The target was an archaeal TRASH domain-containing protein: MRSITISWLGWREVDSLRVPEKGCALCEATWGDYWEDVEGQRMFFCCDICAVEFKNMIREIKDQTGWNIIDEIKMTGDYRGRDCIALRNSEKYHFFIRFGSRGQIEAFMAKIG

The starting antibody Fv, numbered sequentially along each chain, was: VH: QVQLVQSGAEVKKPGASVKVSCKASGYTFTTIHIHWVRQAPGQGLEWMGSINLNNGRTKYNEKFKGKATMTSDTSASTAYMELSSLRSDDTAVYYCARGLSLRSPMYYWGQGTTVTVSS VL: DIVMTQSPSTLSASVGDRVTITCKASQSIHFKLAWYQQKPGKAPKLLISDADTLESGVPSRFSGSGSGTEFTLTISSLQPDDFATYFCQQTYSGPSTFGQGTKLEIK

Structure prediction before any mutation:
């Protein structure tokens, strides 16, 4: 069972010289060295594939919700698919996402509840 | 199994407008992005914009803002593109195509709709 | 906008030849490049996604490679069915853009 929580609430300093204990923001891998600013927060990814597709997920959430800002994303699951909740203020957006073997988004569906 | 079926060929005079439809089928409960792509005679492919068939939100290539208006009927799984103030250089084949996300390639294509603008 | 430049614009070749078509991006698009085949009067058909991933049902003589700004489509042994126009497309950033096309003609 895997659960990843990413939060943009509150400012934090990031040591870009060390791999975070939680690993890659998309896949949790603790290897690699790809750092990128996402939504104003310096984030670690194992590789550029994960960074690109993470940003594509952000774009998809914003397109579905109309939000300009995302406060938090919780993702639960694995390569077969992830059940996710995005948060903005008091609003929640539930969705399912599946990534292909190359990291590309293969499915994105709004979920009820 | 996914199919995109477009409306038929149109012949128009300069200054008229035309509305092309694209009906999507073979989908179950996934997000549907319909892209519109233009191909002038003997020319390459040009992305015009896209519409999220689930909620009607659009993205336009700035080149086509003011020329193209993209709308949808979510209950009928149909996307529309209206071209206004037609000119002879709007003569082209117009395709709809489906991607799996905003940043995906176009896995499924409609058959194309030929729009001819002549006096 | 990211400009996609294909070369050559026209390529004459014989059945059995190995052919290579090149696509160059004006800035890095990482791996987000697709290749399409288009025959006269028909819609484009996706051959390759994400630079090197062969789509289901596409013959194995087709292959793609590259990352960043330079990409190639290779047909290892040209068949009669392969004479068509080929387009690359970047799917990294909006607006999505296509190369101008490469017409592959029988010599």
């Amino acid at each position: 069972m895997r659960s990843i929580t990413i939060s943009w609430l509150g400012w934090r300093e990031v040591d870009s010289l060390r791999v975070p204990e939680k690993g890659c923001a998309l896949c949790e891998a603790t290897w690699g060295d790809y750092w990128e600013d996402v939504e104003g927060q310096r984030m670690f990814f194992c590789c550029d594939i994960c960074a690109v597709e993470f940003k594509n997920m952000i774009r998809e959430i914003k397109d579905q919700t109309g939000w300009n800002i995302i406060d938090e994303i919780k993702m639960t699951g694995d390569y077969r698919g992830r059940d996710c909740i995005a948060l903005r203020n008091s609003e929640k957006y539930h969705f399912f996402i599946r990534f292909g073997s190359r990291g590309q988004i293969e499915a994105f569906m709004a979920k009820i509840g | 199994q996914v199919q995109l079926v477009q409306s038929g060929a149109e012949v128009k005079k300069p200054g008229a407008s035309v509305k092309v439809s694209c009906k999507a089928s073979g989908y179950t409960f996934t997000t549907i992005h319909i892209h519109w792509v233009r191909q002038a005679p003997g020319q390459g492919l040009e992305w015009m914009g896209s519409i999220n068939l689930n909620n009607g939100r659009t993205k336009y290539n700035e080149k086509f803002k003011g020329k193209a208006t993209m709308t949808s009927d979510t209950s009928a799984s149909t996307a529309y593109m209206e071209l206004s103030s037609l000119r002879s250089d709007d003569t082209a084949v117009y395709y709809c195509a489906r991607g799996l996300s905003l940043r995906s390639p176009m896995y499924y294509w409609g058959q194309g709709t030929t729009v001819t603008v002549s006096s | 906008d990211i400009v996609m430049t294909q070369s050559p614009s026209t390529l004459s070749a014989s059945v059995g030849d190995r052919v290579t078509i090149t696509c160059k991006a004006s800035q890095s698009i990482h791996f987000k490049l697709a290749w399409y085949q288009q025959k006269p009067g028909k819609a484009p058909k996706l051959l390759i996604s994400d630079a090197d991933t062969l789509e289901s049902g596409v013959p194995s003589r087709f292959s793609g490679s590259g990352s960043g700004t330079e990409f190639t489509l290779t047909i290892s042994s040209l068949q009669p069915d392969d004479f068509a126009t080929y387009f690359c497309q970047q799917t990294y950033s909006g607006p999505s853009t296509f190369g101008q096309g490469t017409k592959l003609e029988i010599k």

All structures were predicted, and every binding outcome was computed from the modelled interface rather than measured.

The first step was light-chain F31->S, in CDR-L1, where the phenylalanine lay against target I49, V52 and E53. Predicted affinity was higher, and the variant became the reference, the design on which further mutations were made and judged. The serine made no stable contact, and heavy-chain N55 lost its hydrogen bond to the backbone of target Q64. The contacts did not explain the gain, although the ring may have crowded the target helix.

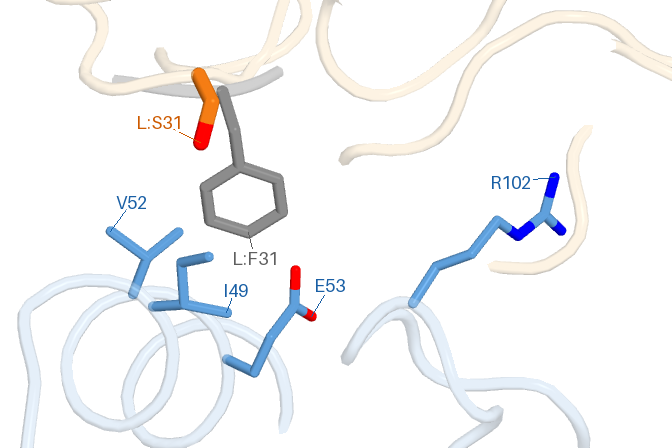
Light-chain F31->S near target I49, V52, E53 and R102, with the old side chain gray, the new one orange and target residues blue. Here and below, any dashes link polar atoms that lie close in one sampled model; the text follows the consensus of the predictions, so the two can differ.

The second step combined heavy-chain S101->T with light-chain K32->Y. The serine, in CDR-H3, touched target E60 and I105, while the CDR-L1 lysine rested on target V52 and formed a salt bridge with E53. The pair ranked far worse and was dropped. No reliable complex was predicted. Loss of the salt bridge was a plausible cause, but this step could not separate the mutations.

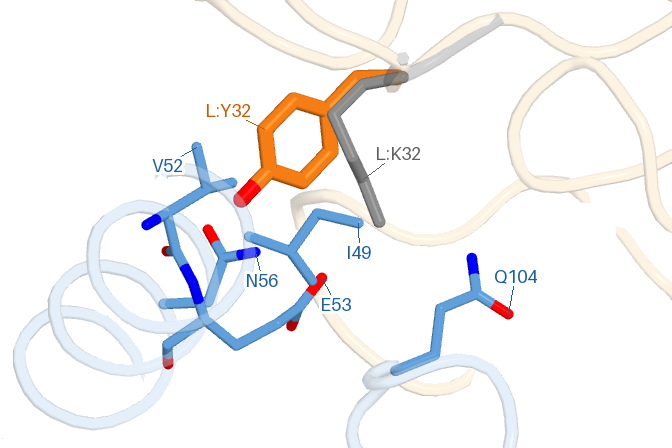
Light-chain K32->Y, overlaid on the reference pose, with target I49, V52, E53, N56 and Q104.

Heavy-chain L100->F and Y107->W then enlarged CDR-H3 residues that made only glancing contact, the leucine with target I105 and E106 and the tyrosine with target Q104. Predicted affinity was much lower, and the reference stood. The antibody could not be placed with confidence, perhaps because one or both larger rings did not fit beside the target or within the loop.

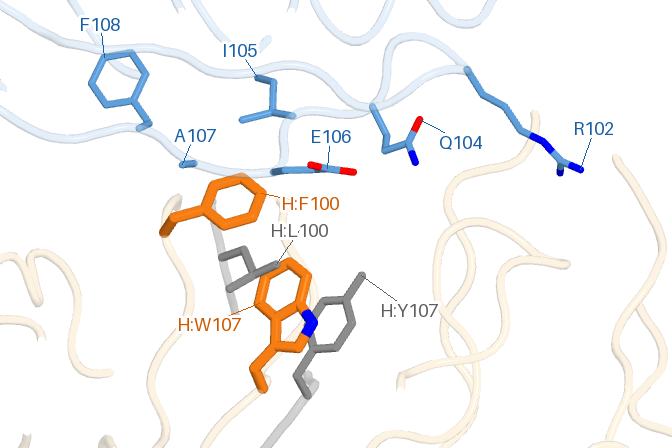
Heavy-chain L100->F and Y107->W with target R102 and Q104 through F108.

In CDR-H2, heavy-chain N52->H replaced an asparagine that hydrogen-bonded to target D63. This mutation ranked far below the reference and left the binding mode uncertain. Histidine can also donate a hydrogen bond, so the difficulty probably lay in the size or geometry of its ring.

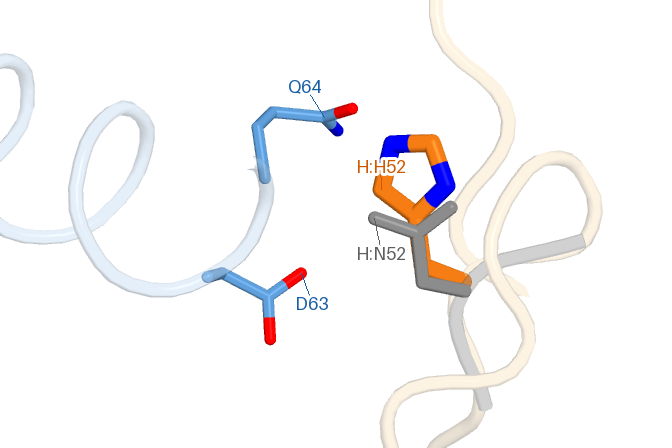
Heavy-chain N52->H, overlaid on the reference pose, with target D63 and Q64.

The fifth step paired heavy-chain Y107->R with light-chain H30->F. The tyrosine grazed target Q104, and the CDR-L1 histidine hydrogen-bonded to target D48 while lying against D48 and V52. Predicted affinity was far lower, so neither mutation was kept. The model gave no dependable arrangement of the complex. Phenylalanine cannot supply the bond to D48, but the new charge in CDR-H3 could also have been responsible.

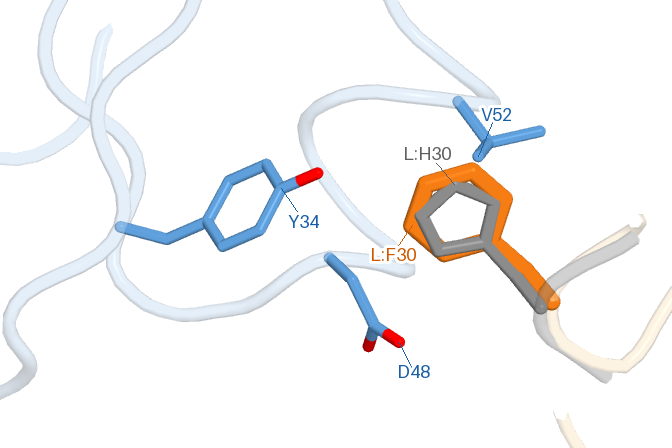
Light-chain H30->F with target Y34, D48 and V52.

Light-chain D52->P and E55->Q removed acidic side chains from CDR-L2. Neither made a persistent target contact in the reference, although D52 had formed a salt bridge with target R102 in the starting design. The variant ranked better and became the new reference. The proline lay against target R102, while the glutamine had no steady partner. The added packing, a stiffer loop or less negative charge near an acidic target helix might have helped, but neither mutation was tested alone.

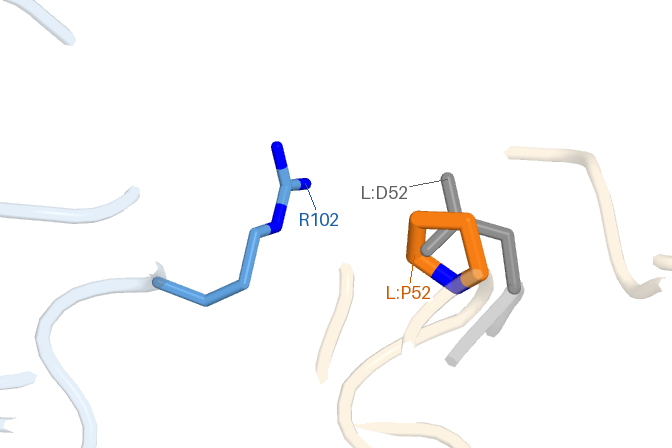
Light-chain D52->P with target R102.

In the same loop, light-chain D50->E lengthened an acidic residue that sat close to the like charge of target E53. Predicted affinity was essentially unchanged, and the aspartate was retained. The glutamate reached target R102 and Q104 but remained near E53, so any repulsion presumably persisted.

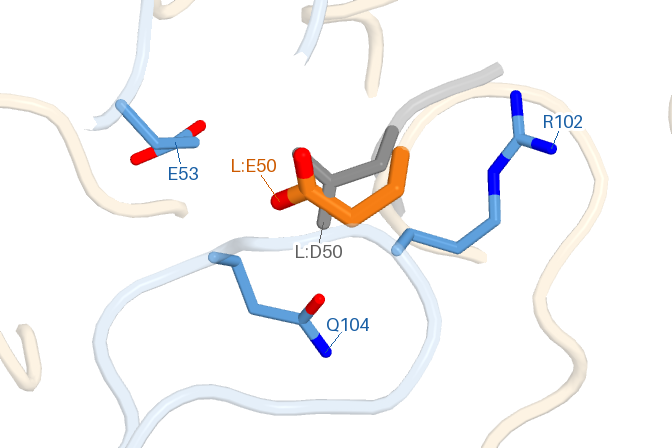
Light-chain D50->E with target E53, R102 and Q104.

The eighth step, heavy-chain R103->T, shortened a CDR-H3 arginine that lay along target N56 and R59 despite sharing the positive charge of R59. It ranked much worse and was set aside. The threonine only brushed N56, and heavy-chain S101 lost contact with target I105. The packing of the long side chain, and perhaps its support of the loop, appeared to outweigh the cost of neighbouring like charges.

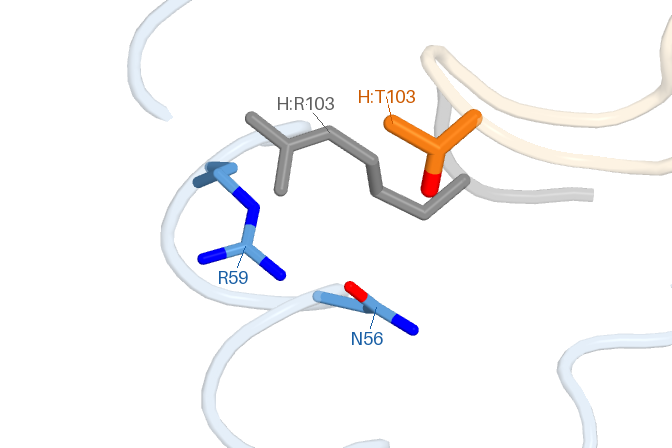
Heavy-chain R103->T with target N56 and R59.

Heavy-chain T31->A altered a CDR-H1 threonine that hydrogen-bonded to target Q64 and to the backbone of F108. It also touched F108 and paired with it through a main-chain hydrogen bond. The variant ranked about level with the reference and was not carried forward. Alanine kept the main-chain bond and the packing while giving up the side-chain bonds, suggesting that backbone pairing with this target strand mattered more than the hydroxyl.

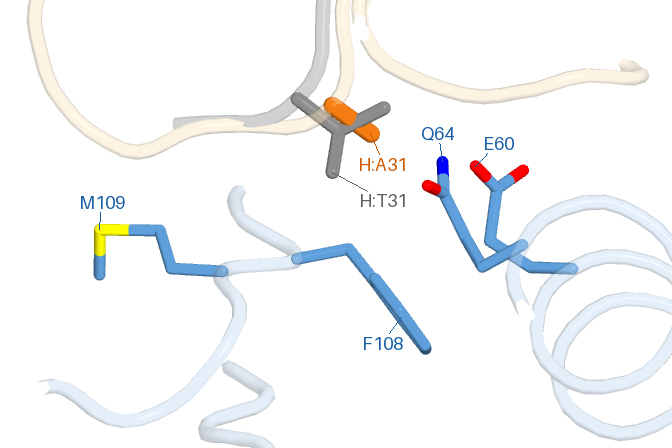
Heavy-chain T31->A with target E60, Q64, F108 and M109.

The tenth step made heavy-chain S101->T on its own, at a serine that now touched only target I105. Predicted affinity was higher, and this variant took over as the reference. The threonine contacted target E60, I105 and F108. Nearby, heavy-chain N54 gained packing and a hydrogen bond with target Q64, while heavy-chain T31 exchanged its bond to Q64 for packing. The added methyl group probably filled a small space between the target's helix and strand. The result also implicated light-chain K32->Y in the second step's decline, although the reference had changed in between.

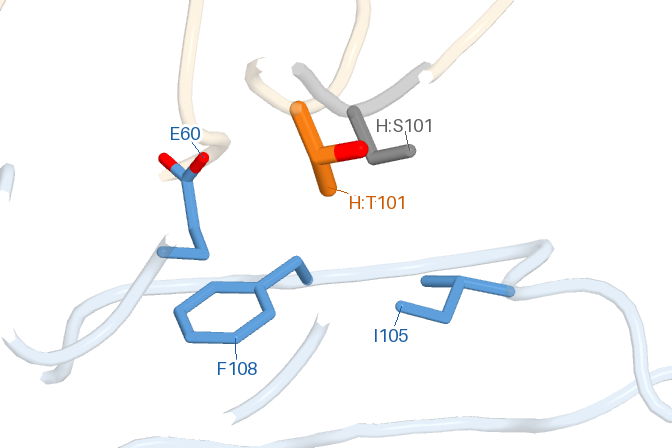
Heavy-chain S101->T with target E60, I105 and F108.

Next came heavy-chain H33->Y, at a CDR-H1 histidine that lay against target E60 and hydrogen-bonded to it. The design ranked far worse, and the histidine stayed. Tyrosine kept both kinds of contact with E60 and added a bond to target Q64. However, heavy-chain N52 and N54 lost their bonds to target D63 and Q64, respectively, and heavy-chain T31 no longer touched Q64. The longer ring seemed to make its own bond at the expense of the surrounding network.

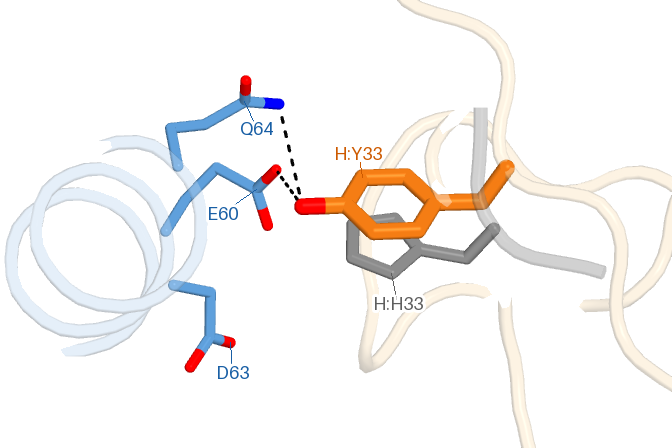
Heavy-chain H33->Y with target E60, D63 and Q64.

Heavy-chain R57->S removed a CDR-H2 arginine that hydrogen-bonded to the backbone of target D63. Predicted affinity held steady, leaving the reference in place. The serine bonded to D63, and heavy-chain K59 formed a salt bridge with the same residue, which may have compensated for the missing arginine.

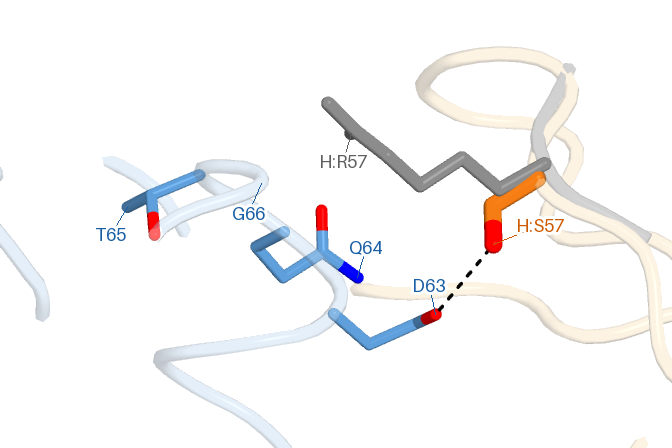
Heavy-chain R57->S with target D63, Q64, T65 and G66.

The thirteenth step, heavy-chain T101->H, put a ring where threonine nestled among target E60, I105 and F108. Predicted affinity was much lower, and the mutation was discarded. No trustworthy pose emerged, which was consistent with a space too tight for a rigid imidazole.

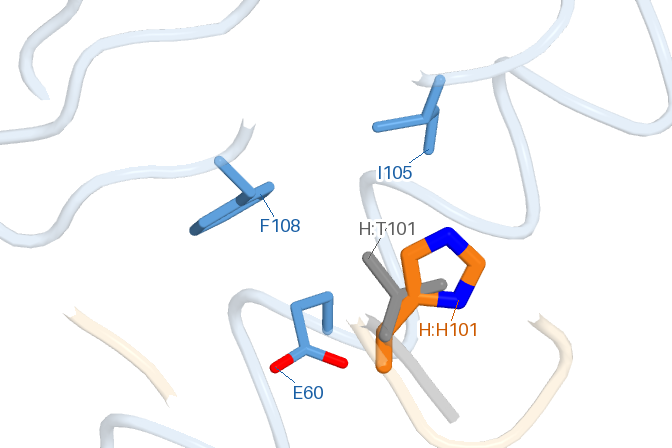
Heavy-chain T101->H, overlaid on the reference pose, with target E60, I105 and F108.

Heavy-chain H33->Y was then combined with heavy-chain R57->I, replacing residues that hydrogen-bonded to target E60 and the D63 backbone, respectively. The combination ranked far below the reference. Tyrosine again bonded to target E60 and Q64, while isoleucine only skimmed D63 and Q64. Heavy-chain R103 gained a salt bridge with target D63, and the backbone of light-chain Y92 bonded to target R59. Against this, the bonds from heavy-chain N52 and N54 were lost again, as was the main-chain pairing of heavy-chain T31 with target F108. Since tyrosine alone had caused a similar drop, it was the likelier cause.

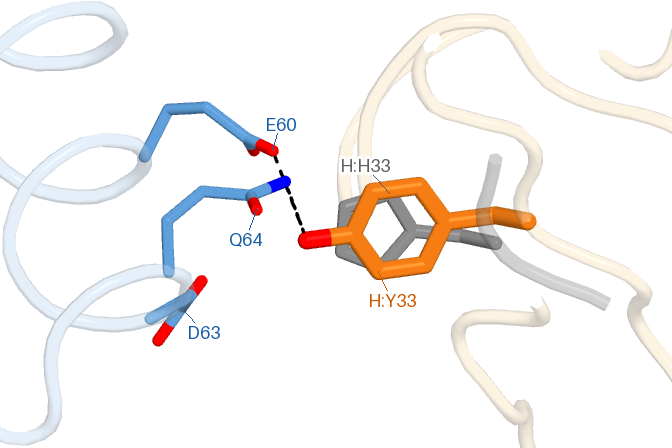
Heavy-chain H33->Y beside target E60, D63 and Q64.

Heavy-chain T101->M introduced a long, flexible side chain in place of the threonine touching target E60, I105 and F108. It ranked worse, and threonine was retained. Methionine kept those contacts and reached target N56, and the backbone of light-chain D50 bonded to target R102. Heavy-chain T31, however, lost its packing against target Q64 and F108 and its main-chain bond to F108. The extra bulk may have eased CDR-H1 away from the strand.

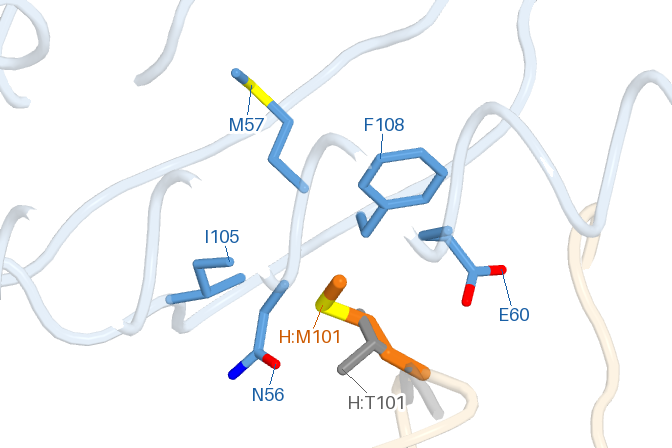
Heavy-chain T101->M with target N56, M57, E60, I105 and F108.

The sixteenth step was heavy-chain K59->H, at a CDR-H2 lysine in marginal contact with target D63. Predicted affinity was about the same, and the reference was unchanged. Histidine hydrogen-bonded to D63, but a bond at this apparently peripheral position may have offered little over contact with water.

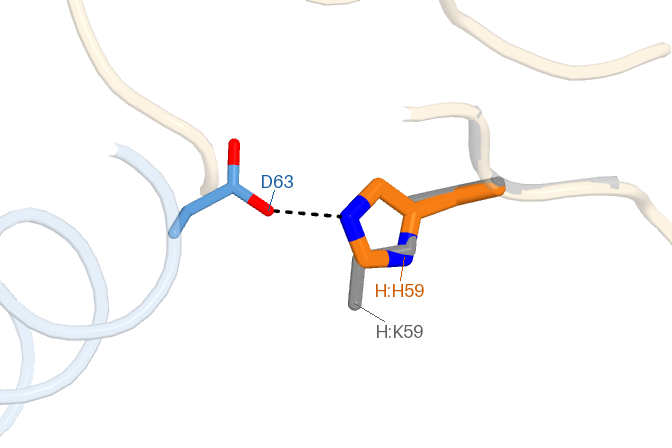
Heavy-chain K59->H with target D63.

The best design overall carried light-chain F31->S, D52->P and E55->Q together with heavy-chain S101->T. It ranked far better than the start, and its interface was predicted with confidence. Its sequence was: VH: QVQLVQSGAEVKKPGASVKVSCKASGYTFTTIHIHWVRQAPGQGLEWMGSINLNNGRTKYNEKFKGKATMTSDTSASTAYMELSSLRSDDTAVYYCARGLTLRSPMYYWGQGTTVTVSS VL: DIVMTQSPSTLSASVGDRVTITCKASQSIHSKLAWYQQKPGKAPKLLISDAPTLQSGVPSRFSGSGSGTEFTLTISSLQPDDFATYFCQQTYSGPSTFGQGTKLEIK

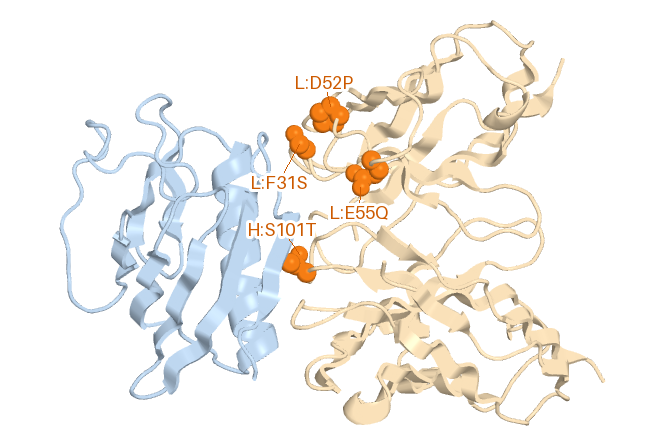
The whole final complex, with the target pale blue, the antibody pale orange and side chains that differ from the start as orange spheres.

Taken together, the predictions favored a close fit by the heavy chain against target E60, D63, Q64 and the stretch from I105 to A110. Heavy-chain position 101 did best with a small, branched threonine, ahead of serine, methionine and histidine. Compact hydrogen-bonding residues suited heavy-chain H33 and N52, and the long arginine at heavy-chain 103 suited target N56 and R59. Heavy-chain 31 tolerated alanine, which preserved backbone pairing with target F108, while heavy-chain 57 and 59 accepted other polar residues.

On the light chain, the predictions favored a small serine at 31 and the uncharged pair P52 and Q55. They also supported keeping the hydrogen-bonding H30 opposite target D48 and the positive K32 opposite target E53, though only through paired mutations. The changes to avoid were bulkier side chains at heavy-chain 33, 52 and 101, larger rings at heavy-chain 100 and 107 together, and a short residue at heavy-chain 103. New contacts did not raise predicted affinity when they came at the cost of the CDR-H2 bonds to target D63 and Q64 or the CDR-H1 pairing with target F108.